The target is bacterial ribose-5-phosphate isomerase A, an enzyme of the pentose phosphate pathway. Its binding site spans exposed strands, neighboring loops and parts of several helices, with nonpolar patches set among many arginines and lysines.

Target sequence: MDRRTVTRTELKRAAARRALSFVESGMVLGLGTGSTVEPFVELLGSAVSAGELSEIVGIATSVRTAKLAERVGIRLTSLSGTKVIDLTVDGADEVAPGLDLTKGLGGALLREKMVARASRRFVVVADDSKLVERLGRKAPLPVEVIPWEHEVHVSFFEELGAEPRLRMEGREPYRTDNGNFIYHLAWAEPADPVSVQAALAARAGVVESGFFLGMADFAVVAGSARVELLRRGGGERREELAQADDRRGAAAGSGEGSHPGARA

The starting design is an 85-residue minibinder: DEELEDFLYEIVEDYDYFLRVLGKGGMSEDEREFMADAFEDRVEDFMDENDVEEEDVKDFLREVVDNRDEYKISDDMYDILKDAL

Co-folded model of the target and the binder:
Amino acid sequence: MDRRTVTRTELKRAAARRALSFVESGMVLGLGTGSTVEPFVELLGSAVSAGELSEIVGIATSVRTAKLAERVGIRLTSLSGTKVIDLTVDGADEVAPGLDLTKGLGGALLREKMVARASRRFVVVADDSKLVERLGRKAPLPVEVIPWEHEVHVSFFEELGAEPRLRMEGREPYRTDNGNFIYHLAWAEPADPVSVQAALAARAGVVESGFFLGMADFAVVAGSARVELLRRGGGERREELAQADDRRGAAAGSGEGSHPGARA
Amino acid sequence: DEELEDFLYEIVEDYDYFLRVLGKGGMSEDEREFMADAFEDRVEDFMDENDVEEEDVKDFLREVVDNRDEYKISDDMYDILKDAL
């Protein structure tokens, strides 16, 4: 089998393995949902079982992830029982410059966002097919809504310039782990994610959206040639995670600062 | 089984919806190839999440292709499904 046939599963596993390097014994970890992050949960479980990591406690973002974590021997706690999460690792449907994300095609966006927001650090794992120049070009935006009279939101979504579609499961609306419905929103003409998210957040009956803006600190992106580590450095530049970030301020006196504005 | 086919078909319908909307804004050939890759990635995620064999997925997608008038999929979605098979 040649390199041109490297599977998405192999890329997901490579990204997961690199993400494991962020984990230290004693951490409380947010555990994401979906096929890209599941290898990370499995590797974490193996490291705990082997005694390589100790005192790890997880917070799951879905019923599915909770079952996996328990199967592989990761102790779980509740979000309400935790003051802060040290690190969350999760996947994404799109990764844009500045590490803005679209998430939620798996149906878990609300718990994913709550867990990520409670985290000191949020690391996204992805293969390179998820990279976009702007959000909304590879995936629609999922929006979680309360079921009661949900159809009133259709005209509101259209006023945002979107064409909405209710997510189905057979003949019935899909229900999230929270008992809510999901609309997918798509734009023929690109929309500003910041304006869209602000409007959605202000709408009674809308619970949350799949735009994770300014939230991810790092992305581990696996491509056929290499695994890259991207950092949200003000949203303007991509940098590898390394001791270089710790050394960047120390080297500024050399006059070759690669980030003249990094001191803002 | 039939529940898994319902989930897979929802992916097809959702992506057909998405393609129809993006097409109204003018979709380049490069963007169309991007969308084809994104669809295939989504199907791979479905297979992983549900522990489903590739053969079973392709059997269902072929049924959709062979019966496109009944499933009412767009030309763009039809082409993407053909490429995935």

The binder's first helix lies across the target's strands and the loop from Arg137 to Pro140. Its second helix presents acidic side chains to target Arg8, Lys12 and Arg64. Nothing here is measured experimentally; all structures and binding effects are computational predictions. Each design is made from the best one so far, called the parent, and is compared with it. Mutations always refer to the binder.

## Design 1: E3R

Glu3, near the start of the binder's first helix, has no lasting contact with the target. Does E3R do anything to binding at all?

Not really: it is predicted to be neutral, and the starting design remains the parent. Arg3 forms a salt bridge with target Glu169, and binder Glu49 gains a hydrogen bond to the backbone of target Ser35, but binder Glu31 loses its salt bridge to target Arg137. The changes may offset one another, and charge pairs exposed to water often add little.

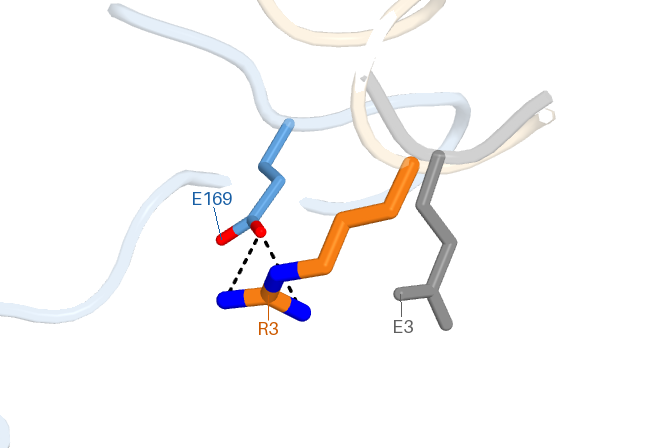
E3R is shown beside target Glu169, with the old side chain gray, the new one orange and the target blue. Each close-up shows one of several predicted models, with close polar atoms joined by dashes; the text goes by what most predictions agree on, which may be fewer bonds.

## Design 2: F18Q

Binder Phe18 rests against target Arg137, Lys138, Ala139, Pro140 and Ala186. Does F18Q weaken the interaction?

Yes, the modelled interaction is much weaker, and the mutation is dropped. Of those partners, Gln18 keeps only Pro140. Binder Glu10 also loses its hydrogen bond to the backbone of target Met168, and binder Asp14 no longer packs against target His184. A flexible, polar amide probably cannot cover this patch as a flat ring does.

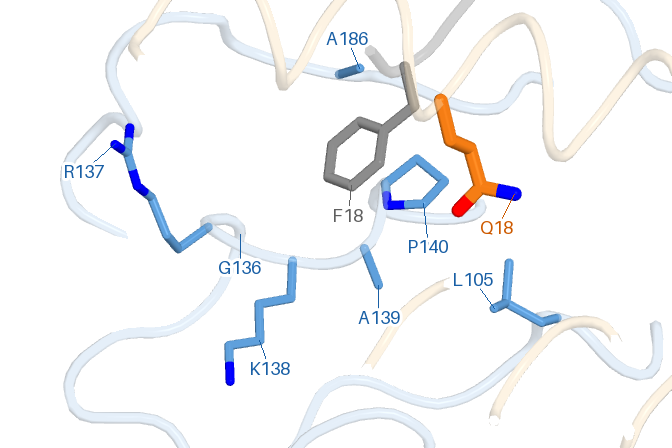
F18Q is shown with target Leu105, Ala186 and the loop from Gly136 to Pro140.

## Design 3: Y17Q+D41T+D45H

Binder Tyr17 lies across the target's strands, hydrogen bonding to the backbone of Glu163, His184 and Ala186. On the second helix, Asp41 pairs with target Arg8 and Asp45 with target Lys12, and they hydrogen bond to target Ser129 and Ser35, respectively. Does Y17Q+D41T+D45H help, hurt or make no difference?

It makes little predicted difference, and the parent stays. The binder, however, sits in a different pose. Gln17 meets target Leu230 and the backbone of Arg231, Thr41 hydrogen bonds to target Arg134, and His45 finds no stable partner. Because the interface has changed, this result does not show that the old side chains are dispensable in the original pose.

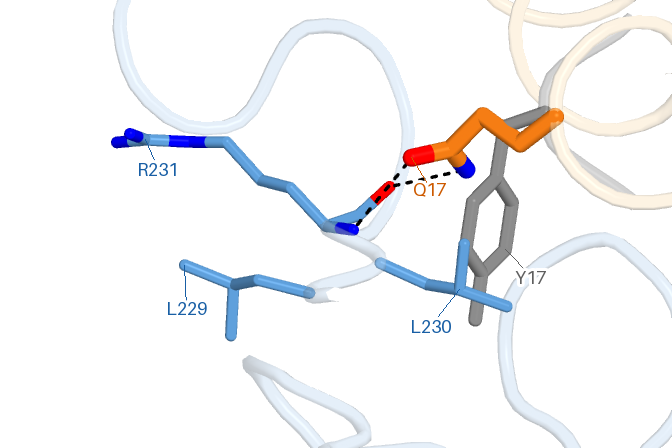
Y17Q is shown near target Leu229, Leu230 and Arg231, with the old binder laid onto the new pose.

## Design 4: F18Y+F34W+E49W

Binder Phe18 covers the target loop around Pro140, while Phe34 touches target Lys138 and Glu49 meets target Arg64. Is the binder worse than its parent after F18Y+F34W+E49W?

Yes, it is predicted to bind far worse, and none of the mutations is kept. The pose shifts. Tyr18 touches target Pro140 and hydrogen bonds to His184, which loses its hydrogen bond with binder Asp14. Trp34 reaches target Ser129 and Lys138, and Trp49 leans on target Arg64. The added bulk may push the helices out of place, but no single mutation can be blamed.

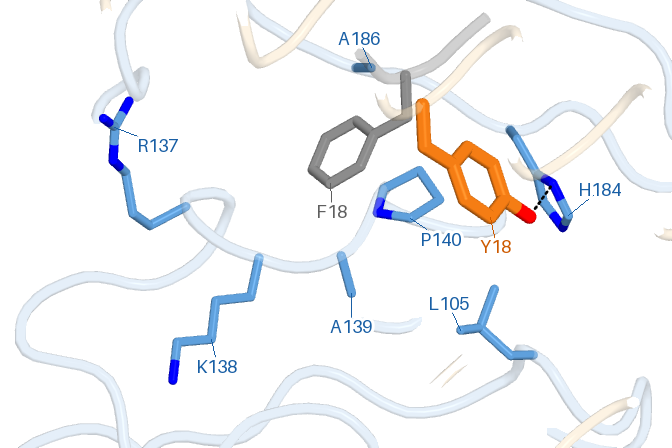
F18Y is shown among target Leu105, Arg137 to Pro140, His184 and Ala186.

## Design 5: E13K+F18H+L22Y

Binder Glu13 forms a salt bridge with target Arg165, and binder Phe18 and Leu22 both lie against the target loop carrying Arg137. Could E13K+F18H+L22Y boost affinity?

No, computed binding stays about level, so the parent is unchanged. Lys13 only grazes target Arg165. His18 packs against target Ala139 and Pro140 and hydrogen bonds to the backbone of Arg137, while Tyr22 also hydrogen bonds to that arginine. Histidine may preserve enough of phenylalanine's compact, flat shape, although the accompanying mutations could be masking a cost.

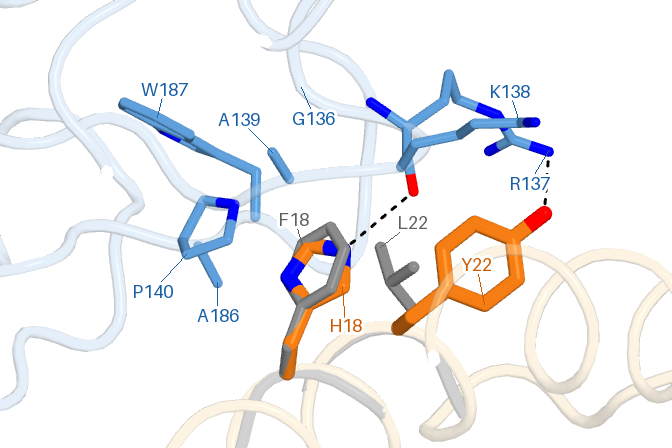
F18H and L22Y are shown with target Gly136 to Pro140, Ala186 and Trp187.

## Design 6: D14M

Binder Asp14 makes a salt bridge with target Arg165 and a hydrogen bond with target His184. Does D14M have any effect on binding?

Yes, it strengthens predicted binding, and this design becomes the parent. Met14 gives up those polar bonds and nestles against target Leu105, Pro140 and His184. Binder Tyr17 now touches Pro140 too, while binder Glu13 loses its bridge to Arg165. The longer side chain plausibly reaches a largely nonpolar patch that aspartate leaves uncovered, though this need not be the only workable arrangement here.

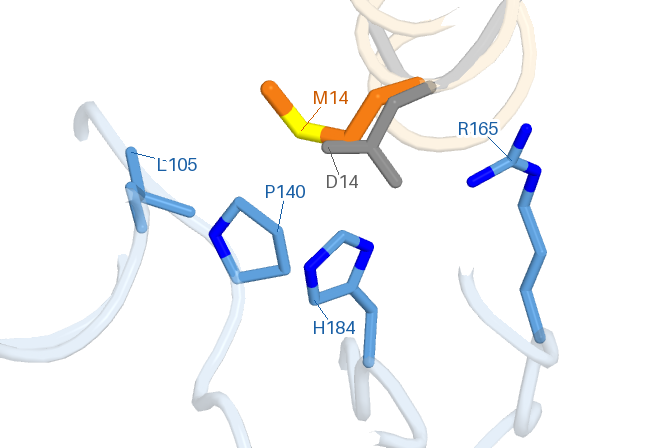
D14M is shown with target Leu105, Pro140, Arg165 and His184.

## Design 7: V21W

Binder Val21 fits against target Glu163, Ala186, Trp187 and Ala188. Does V21W loosen the binder's hold?

Yes, the predicted interaction weakens greatly, and valine is retained. Despite its size, Trp21 packs against only target Glu163. Salt bridges from binder Lys24 to target Glu163 and from binder Asp41 to target Arg8 also disappear. The indole ring is probably too large for the space that valine occupies.

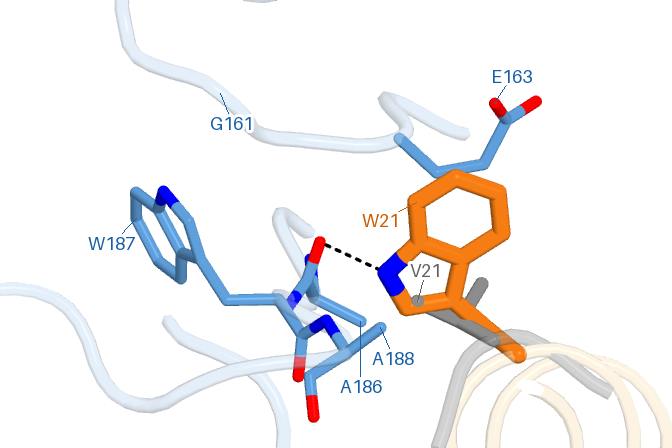
V21W is shown with target Gly161, Glu163, Ala186, Trp187 and Ala188.

## Design 8: G25H

Gly25, at the end of the binder's first helix, just brushes target Ala188 and Glu189. Is G25H helpful, harmful or neutral?

It is neutral in the predictions and is not carried forward. His25 makes fuller contact with both target residues, and binder Lys24 also reaches Ala188. These contacts lie at the rim of the site, where they may remain too exposed to contribute much.

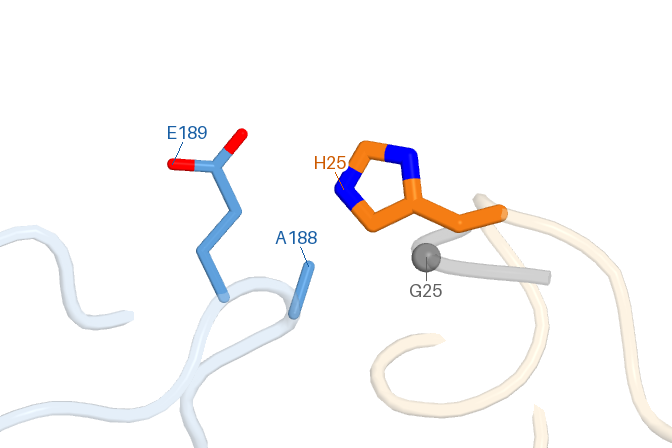
G25H is shown beside target Ala188 and Glu189.

## Design 9: F7E

Binder Phe7 leans on Glu169 in a target loop. Does F7E leave the binder worse than its parent?

No, it is expected to bind about the same, and the parent stands. Glu7 has no persistent target contact, and binder Tyr17 loses touch with target Pro140. The ring at position 7 apparently contributes little, perhaps because a charged loop residue offers it scant nonpolar surface.

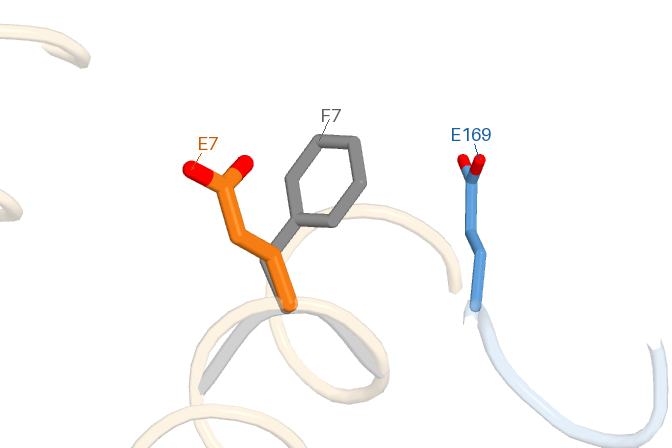
F7E is shown beside target Glu169.

## Design 10: E10Q+E13K+Y17E

Binder Glu10 pairs with target Arg165, touches Arg167 and hydrogen bonds to the backbone of Met168. Binder Glu13 hardly reaches Arg165, whereas Tyr17 spreads over the target's strands and Pro140. Could E10Q+E13K+Y17E strengthen binding?

No, it sharply reduces predicted binding and is set aside. In a shifted pose, Gln10 merely rests on target Met168, Lys13 has no steady partner, and Glu17 touches only target Arg165. Losing a salt bridge, backbone hydrogen bonds and a broad aromatic contact together is a likely cause, but their shares cannot be separated.

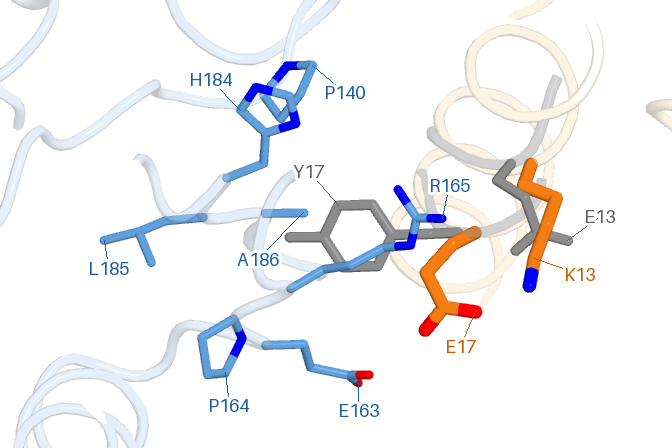
Y17E and E13K are shown with target Pro140, Glu163 to Arg165 and His184 to Ala186.

## Design 11: E10F+Y15D+G25F

Binder Glu10 engages target Arg165 and Met168, Tyr15 hydrogen bonds to the backbone of target Lys138, and Gly25 skims target Ala188 and Glu189. Does E10F+Y15D+G25F change binding at all?

Yes, predicted binding is far weaker, and the parent is kept. The binder cannot be placed reliably on the target, so there are no new contacts to explain the result. Phenylalanine cannot reproduce Glu10's salt bridge, but any of these mutations could be responsible.

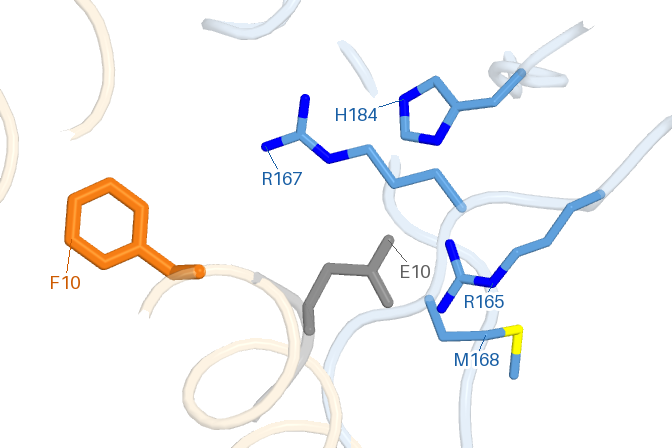
E10F is shown near target Arg165, Arg167, Met168 and His184, with the variant laid onto the parent's pose.

## Design 12: M14E

Binder Met14 sits against target Leu105, Pro140 and His184. Does M14E weaken the interaction?

No, its modelled strength is essentially unaffected, and Met14 stays. Glu14 makes only glancing contact with target Arg165 and His184. The pose shifts, letting binder Asp6 pair with target Arg171 and binder Leu22 touch target Arg137. These gains may compensate for the lost packing, so methionine's advantage over aspartate does not amount to a ban on acidic residues here.

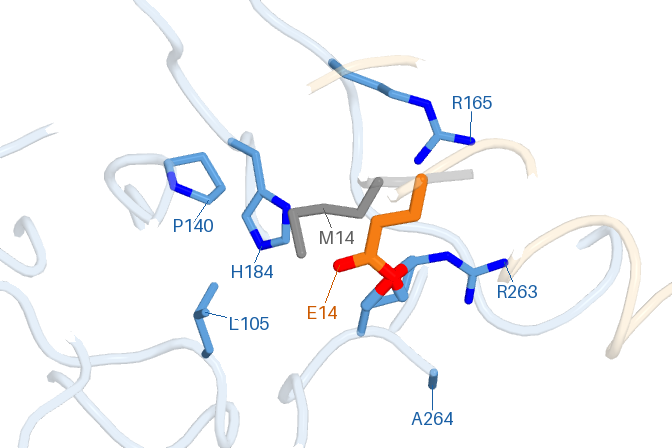
M14E is shown with target Leu105, Pro140, Arg165, His184, Arg263 and Ala264.

## Design 13: E3R+E13L+F34V

In the parent, Glu3 lies close to the like charge of target Glu169, Glu13 scarcely meets target Arg165, and Phe34 rests on target Arg137 and Lys138. Does E3R+E13L+F34V help, hurt or do neither?

It helps predicted binding, and this design becomes the parent. Arg3 forms a salt bridge with target Glu169, Leu13 remains at the fringe of target Arg165, and Val34 keeps contact with target Lys138. Replacing repulsion with attraction may contribute, yet E3R alone is neutral in the starting design. The contacts do not settle which mutation matters.

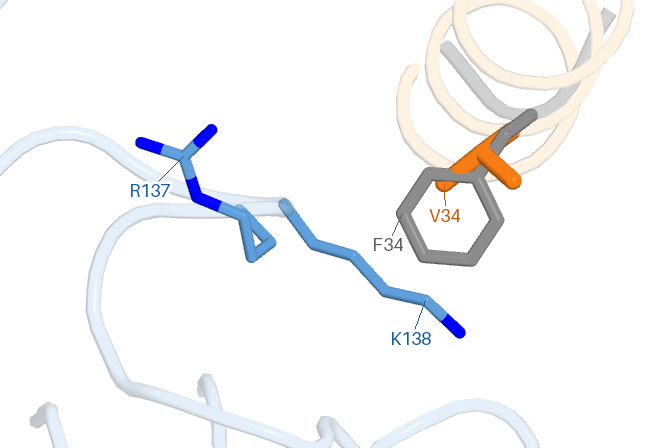
F34V is shown beside target Arg137 and Lys138.

## Design 14: Y17F

Binder Tyr17 lies on the target's strands and hydrogen bonds to the backbone of Glu163, His184 and Ala186. Is the binder any worse after Y17F?

No, it is predicted to bind about as well, and the parent keeps tyrosine. Phe17 lacks the hydrogen bonds but covers target Glu163, Pro164, Arg165, His184 and Ala186. The ring probably matters more than the hydroxyl, whose bonds may only repay the cost of leaving water.

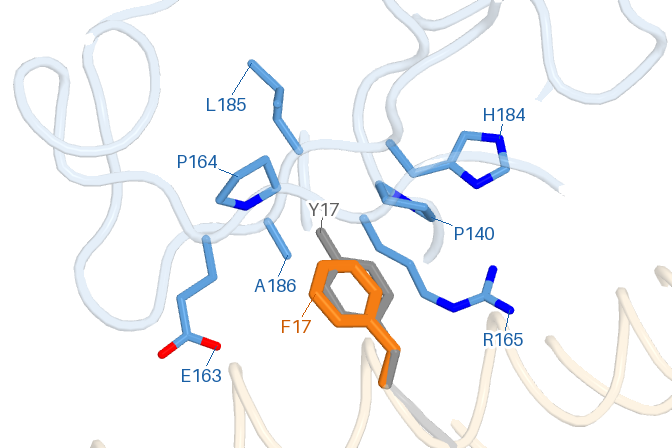
Y17F is shown with target Pro140, Glu163 to Arg165 and His184 to Ala186.

## What the predictions favor

The best design overall is Design 13, which carries E3R+E13L+D14M+F34V. It is predicted to bind better than the starting design, and its interface is modelled with confidence.

Final sequence: DERLEDFLYEIVLMYDYFLRVLGKGGMSEDEREVMADAFEDRVEDFMDENDVEEEDVKDFLREVVDNRDEYKISDDMYDILKDAL

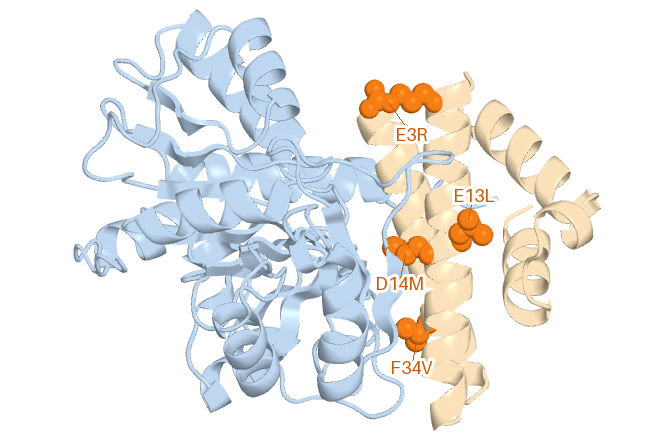
The whole final complex is shown with the target pale blue, the binder pale orange and the side chains that differ from the start as orange spheres.

The predictions favor a first helix whose positions 14, 17, 18 and 21 fit closely around target Pro140, His184 and Ala186. Methionine is preferred to aspartate at 14, although glutamate is tolerated with a shift in pose. Either tyrosine or phenylalanine serves at 17. Position 18 suits a compact ring, phenylalanine or possibly histidine, and position 21 suits a small nonpolar side chain such as valine.

Around this core, the favored design matches the target's charges. Binder Glu10 pairs with target Arg165, Arg3 with target Glu169, and Arg20 and Lys24 with target Glu163. On the second helix, Asp41, Glu44, Asp45 and Asp48 face the target's Arg8 and Lys12, though their individual worth is untested. Binder positions 7 and 25 appear more forgiving.

The clearest things to avoid are glutamine at 18 and tryptophan at 21. Replacing Glu10, putting an acid at 17 or enlarging several interface residues at once also looks risky, although that evidence comes only from combined mutations.